The starting design was a nanobody modelled against an ABM domain-containing protein from Chloroflexota. It sat against one of the target's helices and the loop leading into it, using all three CDRs and part of its framework.

Target sequence: MSEPIIFITTSQIEAGALDKCKDAFFKSVEFLEANGPQLLAAVCVDENELRAHSIQVHQDSESILAHWQLSDPYMRDVMQYLTTTRVDFYGQPNESVMEGMRRLSSQGTVISVTPRLVGFIRLSDKQ

Starting nanobody: EVQLVESGGGVVQPGGSLRLSCVASRIGYKLKIMAWYRQTPGNQRDWLATIFIGDSAIYADSVKGRFTVSRDNAKNTVYLQMNSLRPEDTALYYCRDLRKNYWGQGTLVTVSS

Backbone model:
């Protein structure tokens, strides 16, 4: 199997927009659970600091590209209420992913790639 | 439950061409973002090409210029046209539904000199 990629987006939620931002995240995650290719998707929010982390695990770069095309209207809805400050990749995203990230990011967004040294995924099989 | 079904594999001489097809087993299940992979024994599946909603496509360097992915929406079918085949293209070829992460069973392509 190809090496999985962890993709973490960190964002600052706009003052006064917390409840609307959370509603948009709920809708996005419901869509992704039903329709998206991710192995894992989670949104974590620090309500005191108004900071959100969107954490995703993808099987490969193609999964990330599919996610972006499928989620575009949901991502635009969320983006009304926050500003993305950084995107971190852990693994080796391909050039198509990096090109797409540069197009989607505003100036000032930090983009990092840290290649995997070692790791594993443990999945429970249900019978 | 949706099964993807590849077809069109077979034996071909070097320099030859084949067209692979991918369909869904369930009537009404629309193919959207789809990809082709191949696998040789003892190796990981290698990505070859992706076709997006709107029919733009991207290709792995190893097949760019020789392989073309396309779609016929009326037949709900995705194709991989393979030209200028080489012995190293011998593999089991899979389609993948990137929306639901479904895989087919594969179709065997053998390029024998």
């Amino acid at each position: 199997m190809s090496e999985p990629i962890i993709f973490i987006t960190t964002s600052q939620i706009e003052a006064g927009a917390l409840d609307k931002c959370k509603d948009a995240f709920f809708k996005s995650v419901e869509f992704l659970e039903a329709n998206g290719p991710q192995l894992l998707a989670a949104v974590c929010v620090d309500e005191n600091e108004l900071r959100a982390h969107s954490i995703q695990v993808h099987q490969d770069s193609e999964s990330i590209l599919a996610h972006w095309q499928l989620s575009d209207p949901y991502m635009r809805d969320v983006m009304q209420y926050l500003t993305t400050t950084r995107v971190d990749f852990y693994g080796q995203p391909n050039e198509s992913v990096m090109e797409g990230m540069r197009r989607l990011s505003s100036q000032g967004t930090v983009i990092s790639v840290t290649p995997r040294l070692v790791g594993f995924i443990r999945l429970s099989d249900k019978q | 439950e949706v099964q993807l079904v590849e077809s069109g594999g077979g034996v071909v001489q070097p320099g030859g061409s084949l067209r692979l097809s991918c369909v869904a087993s369930r009537i009404g299940y629309k193919l959207k973002i789809m990809a082709w992979y191949r696998q040789t024994p003892g190796n990981q599946r290698d990505w070859l090409a992706t076709i997006f909603i709107g029919d733009s496509a991207i290709y792995a360097d190893s097949v760019k210029g020789r392989f073309t992915v396309s779609r016929d929406n009326a037949k709900n079918t995705v194709y991989l046209q393979m030209n200028s085949l080489r012995p190293e293209d011998t593999a089991l070829y899979y389609c993948r539904d990137l929306r639901k992460n479904y895989w087919g069973q594969g179709t065997l392509v053998t390029v024998s000199s």

Residues are numbered sequentially along each chain, without an antibody numbering scheme. All structures and effects on binding described here were computed from predicted models, and none was measured.

The binder's Ile33 in CDR1 and Phe52 in CDR2 together covered the target's helical residues Leu65, Ala66, Gln69 and Leu70. In CDR3, Arg96 formed a salt bridge with target Asp60, Leu98 lay against target Glu62 and Ala66, and Arg99 reached target Asn35 and Leu70. This design was the initial baseline, the running best on which each mutant was built and against which it was judged.

Ile33Met/Ile53Val was predicted to be harmful. Ile33 had rested on target Ala66, Gln69 and Leu70, while Ile53 in CDR2 had touched Gln69 and hydrogen-bonded to it through the backbone. The mutant could not be placed reliably, and the effects of the longer methionine and shorter valine could not be separated.

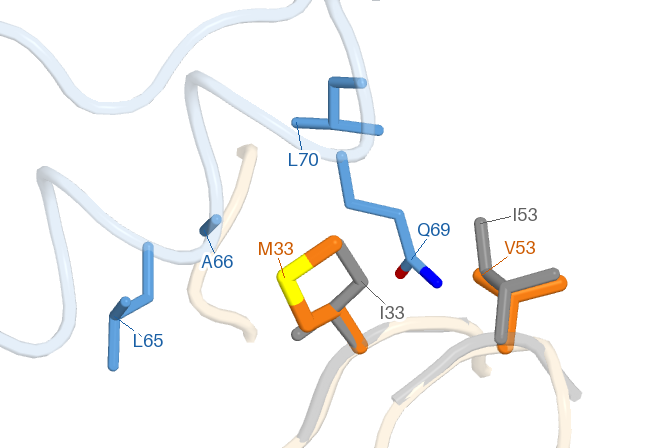
Ile33Met/Ile53Val overlaid on the baseline pose near target Ala66, Gln69 and Leu70, with old side chains gray, new ones orange and target residues blue. Throughout, dashed lines are the polar contacts of just the one model drawn; the description keeps to bonds found in a majority of the models.

For Leu98Met/Asn101Ser, both in CDR3, the prediction was harmful. Leu98 had met target Glu62 and Ala66, whereas Asn101 only grazed Gln59. A flexible methionine may have filled the leucine's place less well, but there was no dependable model to check this against.

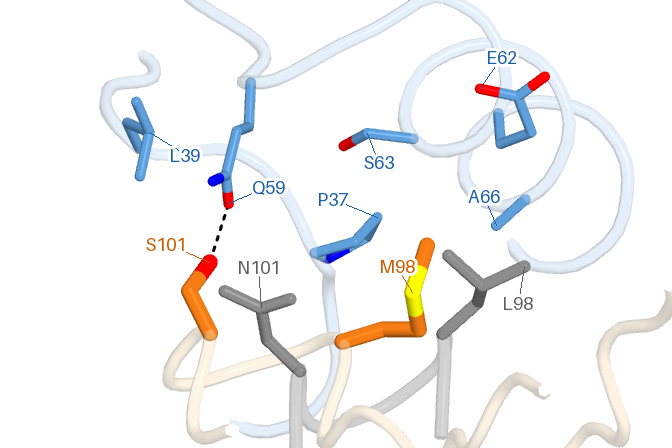
Leu98Met/Asn101Ser near target Gln59, Glu62 and Ala66.

Phe52Ile was predicted to be harmful, and its binding mode was uncertain. The ring had spanned target Leu65 and Gln69. Isoleucine is also hydrophobic, but perhaps lacked the reach to cover them from this pose.

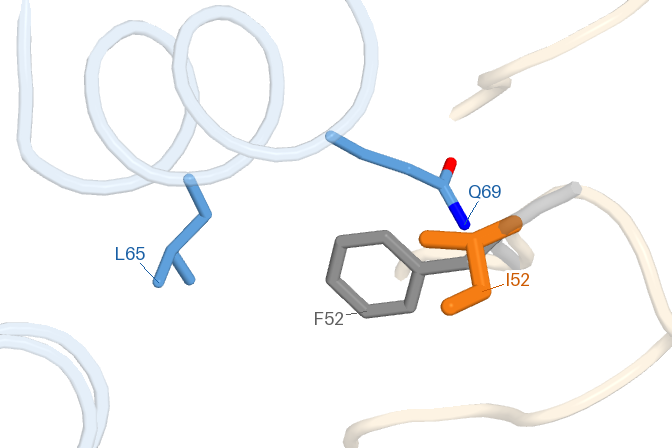
Phe52Ile overlaid on the baseline pose beside target Leu65 and Gln69.

Phe52His/Arg96Leu/Leu98Ala was computed to be harmful, with no convincing pose. It put a more polar ring beside target Leu65, removed the charge paired with Asp60, and shortened the side chain over Ala66. Any of these could have contributed.

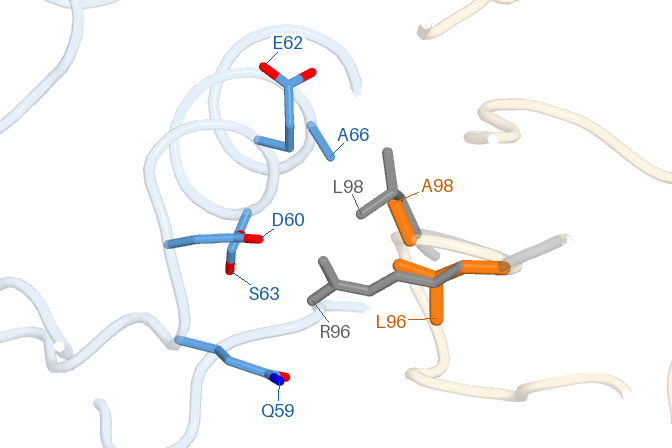
Arg96Leu and Leu98Ala overlaid on the baseline pose near target Asp60, Glu62 and Ala66.

Ile33Tyr was predicted to be harmful. The space against target Ala66, Gln69 and Leu70 had accommodated a compact aliphatic group and may have been too tight for a phenol ring, although the mutant's placement remained unresolved.

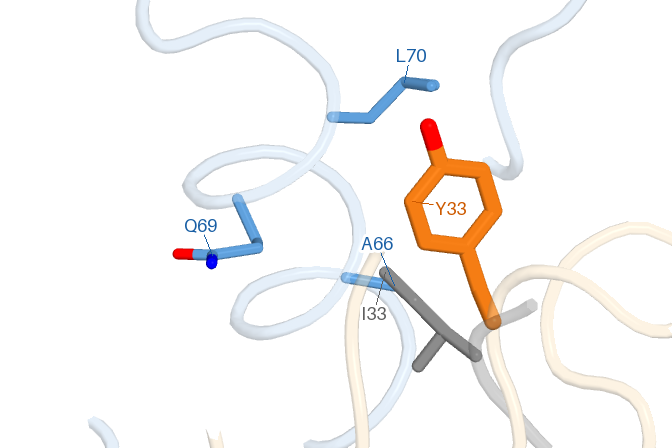
Ile33Tyr beside target Ala66, Gln69 and Leu70.

The prediction for Phe52Leu/Ile53Met/Arg99Gly was harmful. Both CDR2 residues bordering target Gln69 changed, and glycine left no side chain to meet Asn35 and Leu70. No reliable complex emerged to distinguish these effects.

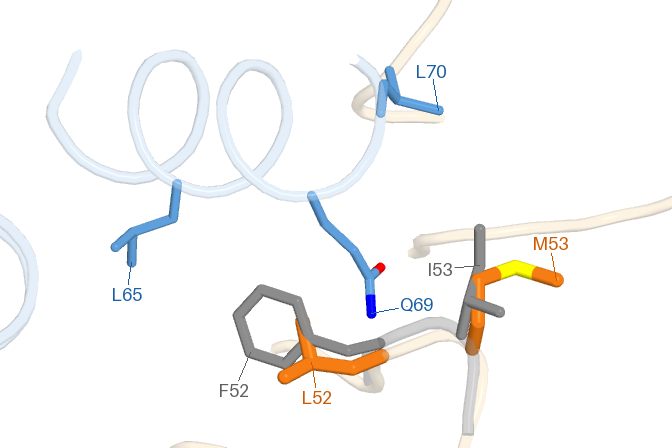
Phe52Leu and Ile53Met overlaid on the baseline pose near target Leu65, Gln69 and Leu70.

Arg99Met was predicted to be helpful and became the baseline. Methionine kept the contact with target Leu70 and gave up Asn35, and its uncharged side chain plausibly suited the leucine better in this pose. In the framework, Tyr37 gained a hydrogen bond to target Glu62, while Gln44 lost one to the backbone of target Met1.

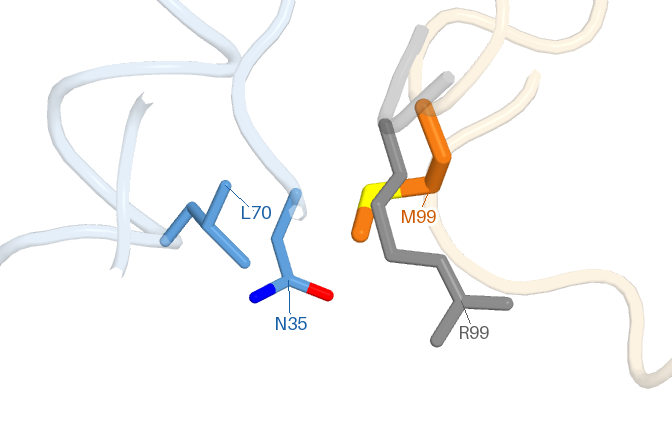
Arg99Met near target Asn35 and Leu70.

Leu98Asp was predicted to be very harmful. It introduced a carboxylate where leucine had lain against target Glu62 and Ala66. Charge repulsion and the loss of nonpolar surface were likely causes, though no trustworthy pose was obtained.

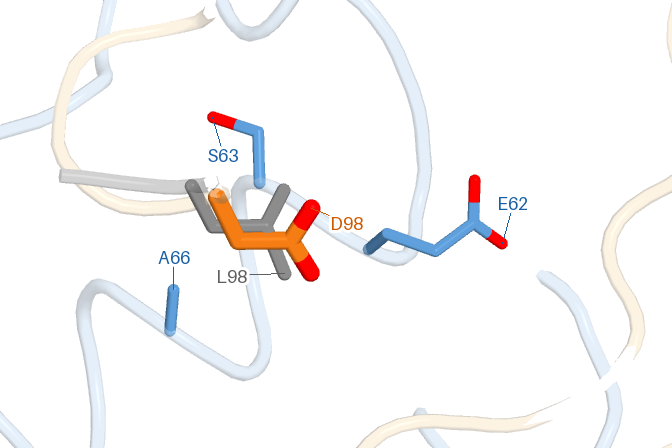
Leu98Asp overlaid on the baseline pose near target Glu62 and Ala66.

Phe52Asn/Arg96Lys came out as very harmful in the prediction, without a settled pose. Arg96 by now bridged both Asp60 and Glu62 of the target. Lysine preserved the charge but lacked the broad guanidinium group that can engage two carboxylates. The simultaneous loss of the ring over target Leu65 and Gln69 could equally have been responsible.

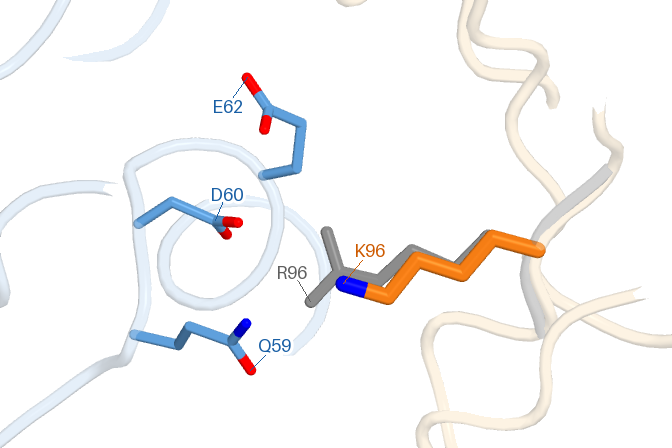
Arg96Lys overlaid on the baseline pose near target Gln59, Asp60 and Glu62.

Ile53Ser/Arg96His/Met99Asn was predicted to be strongly harmful, and the complex was poorly defined. A short, mostly neutral histidine would struggle to reproduce the salt bridges to target Asp60 and Glu62. Small polar residues also replaced the isoleucine beside Gln69 and the methionine on Leu70, so the cause was ambiguous.

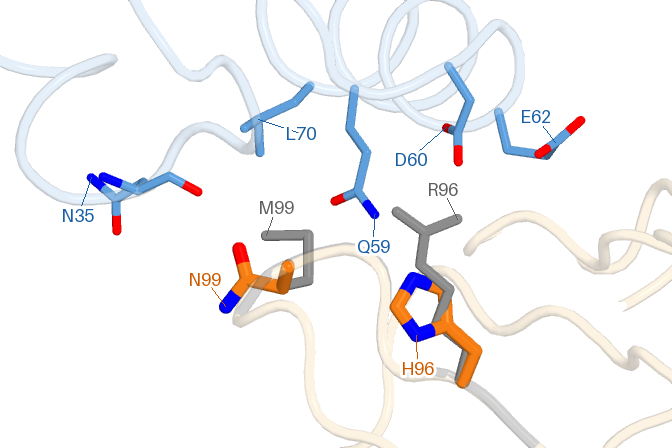
Arg96His and Met99Asn overlaid on the baseline pose near target Asp60, Glu62 and Leu70.

For Phe52Val/Ile58Gln/Asn101Leu, the computed effect was very harmful. It shrank the side chain on target Leu65 and Gln69, put a polar group where CDR2's Ile58 had brushed Leu65 and Ser96, and removed the amide with which Asn101 now hydrogen-bonded to Gln59. The model offered no firm placement to apportion the loss.

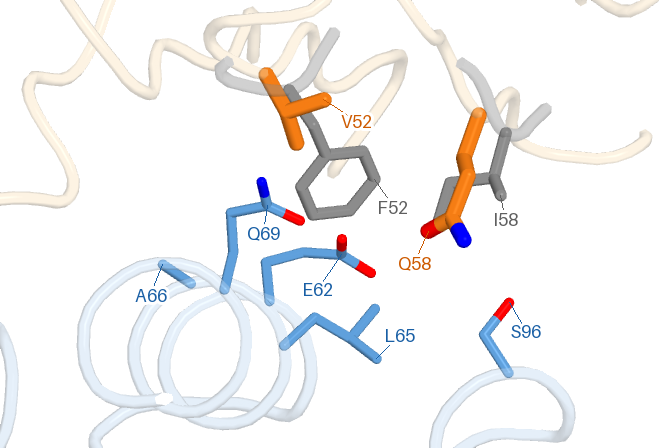
Phe52Val and Ile58Gln near target Leu65, Gln69 and Ser96.

Thr50Ile/Phe52Leu/Met99Arg was predicted to be helpful and was carried forward. The nanobody shifted on the target. In CDR2, Ile50 pressed against target Glu62, which threonine had only skimmed, and Leu52 covered Ala66, Gln69 and Leu70 instead of the ring's Leu65 and Gln69. The binder's Trp47 and Ile58 took over Leu65. Its Ile33 left target Ala66 and Gln69, and Ile53 traded its backbone bond to Gln69 for contact with Asn35.

The restored Arg99, in place of the methionine on target Leu70, hydrogen-bonded to the backbone of Glu33, Ala34 and Gly36. These lie where a helix runs into a loop, and exposed carbonyls at a helix end are good partners for arginine. Leu52 had appeared in an unfavorable mutant and Arg99 had earlier been outdone by methionine, so their value seemed to depend on the pose and their neighbors. No single mutation could be credited.

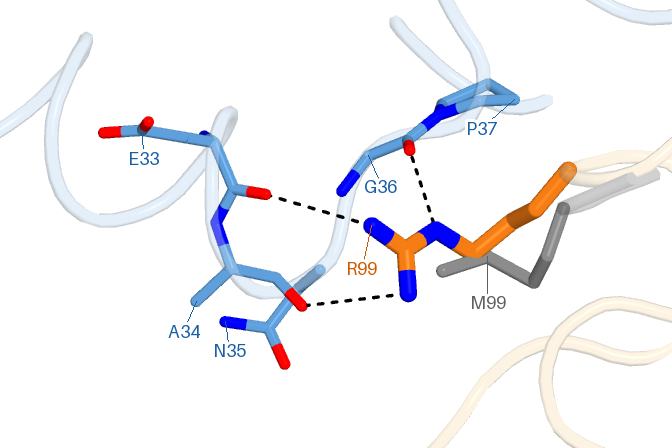
Met99Arg near target Glu33, Ala34, Asn35 and Gly36, with the previous binder overlaid on the new pose.

Leu98Ile was predicted to be harmless but brought no gain, and was not kept. In the shifted pose, leucine made only glancing contacts with target Pro37, Gln59, Glu62 and Ala66. Isoleucine settled against Ser63, while the binder's Arg96 lost a hydrogen bond to Gln59. This loosely packed position apparently tolerated either isomer.

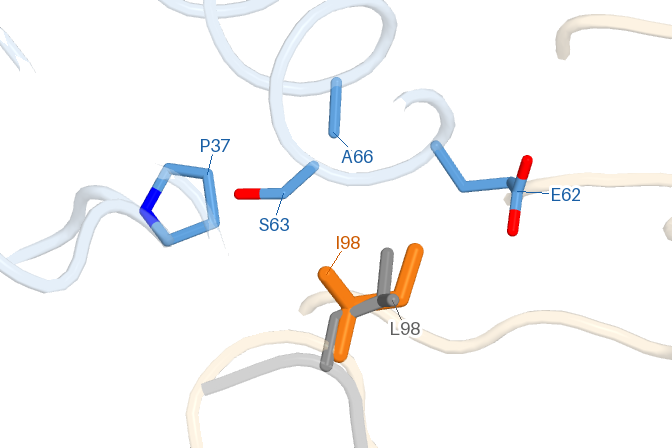
Leu98Ile near target Pro37, Glu62, Ser63 and Ala66.

Ile33Val/Leu52Val was computed to be helpful and became the baseline. Val33 withdrew from target Gly36 and Pro37, remaining in light contact with Asn35 and Ala66, while Val52 kept leucine's three partners, Ala66, Gln69 and Leu70. The binder's Ile50 added contacts with target Leu65 and Ala66, and its Ser56 with Gln69, though Arg96 lost the hydrogen bond to Gln59. Together, the smaller side chains may have let CDR2 sit closer to the helix. Val52 had been part of an unfavorable mutant before the shift, again suggesting that context mattered.

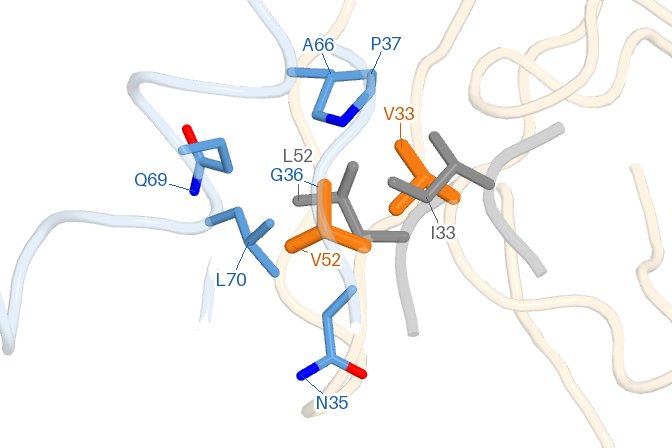
Ile33Val/Leu52Val near target Gly36, Pro37, Ala66, Gln69 and Leu70.

Ile53Leu/Arg96Ser was predicted to be very harmful. Leu53 retained isoleucine's contacts with target Asn35 and Leu70, but Ser96 had no lasting partner. The lost salt bridges to Asp60 and Glu62 were therefore the likelier cause, although neither mutation was tested alone.

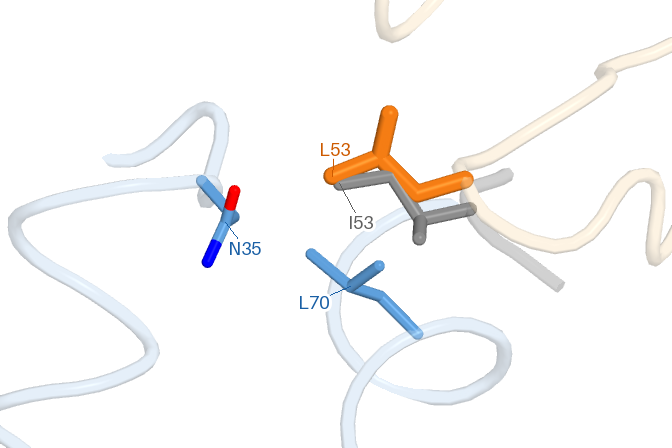
Ile53Leu beside target Asn35 and Leu70.

Ala57Pro in CDR2 was predicted to be harmless, with no advantage, and was not adopted. Alanine had scarcely reached target Gln69, and proline made no persistent contact. The neighboring Ser56 now hydrogen-bonded to Gln69 through its backbone instead, which may have kept the balance even.

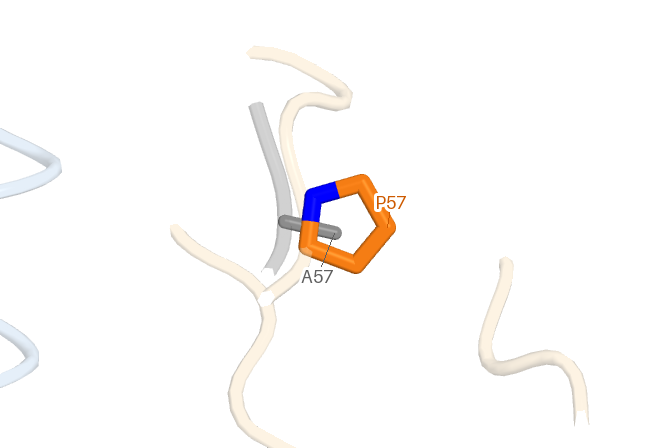
Ala57Pro, with no target residue close enough to be drawn.

The best design overall was thus the baseline established by Ile33Val/Leu52Val. It differed from the start by Ile33Val/Thr50Ile/Phe52Val, with position 99 back at arginine. Its predicted binding was far better than the starting design's, although confidence in the modelled interface was only moderate.

Final nanobody: EVQLVESGGGVVQPGGSLRLSCVASRIGYKLKVMAWYRQTPGNQRDWLAIIVIGDSAIYADSVKGRFTVSRDNAKNTVYLQMNSLRPEDTALYYCRDLRKNYWGQGTLVTVSS

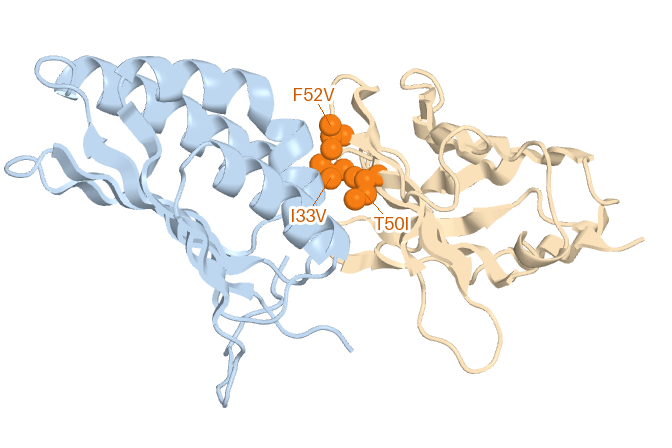
The final complex, with the target pale blue, the binder pale orange and side chains that differ from the start shown as orange spheres.

The predictions favored a binder that covered the target helix from Glu62 to Leu70 with compact aliphatic side chains at positions 50, 52 and 53, supported by Trp47 and Ile58. Polar contacts bordered this patch, with the binder's Tyr37 bonding to target Glu62 and its Ser56 to Gln69. Two binder arginines served as anchors: Arg96 on the acidic pair Asp60 and Glu62, and Arg99 on the backbone from Ala34 to Gly36, joined at Ala34 by Lys32. Position 33 suited a small branched residue, and position 98 accepted leucine or isoleucine.

The predictions argued against a bulky ring at binder position 33, an acid at 98, and replacing Arg96, which was unfavorable in every combination tried. The preferred residues at 52 and 99 varied with their surroundings, so the compact CDR2 and Arg99 were best treated as a set belonging to the shifted pose.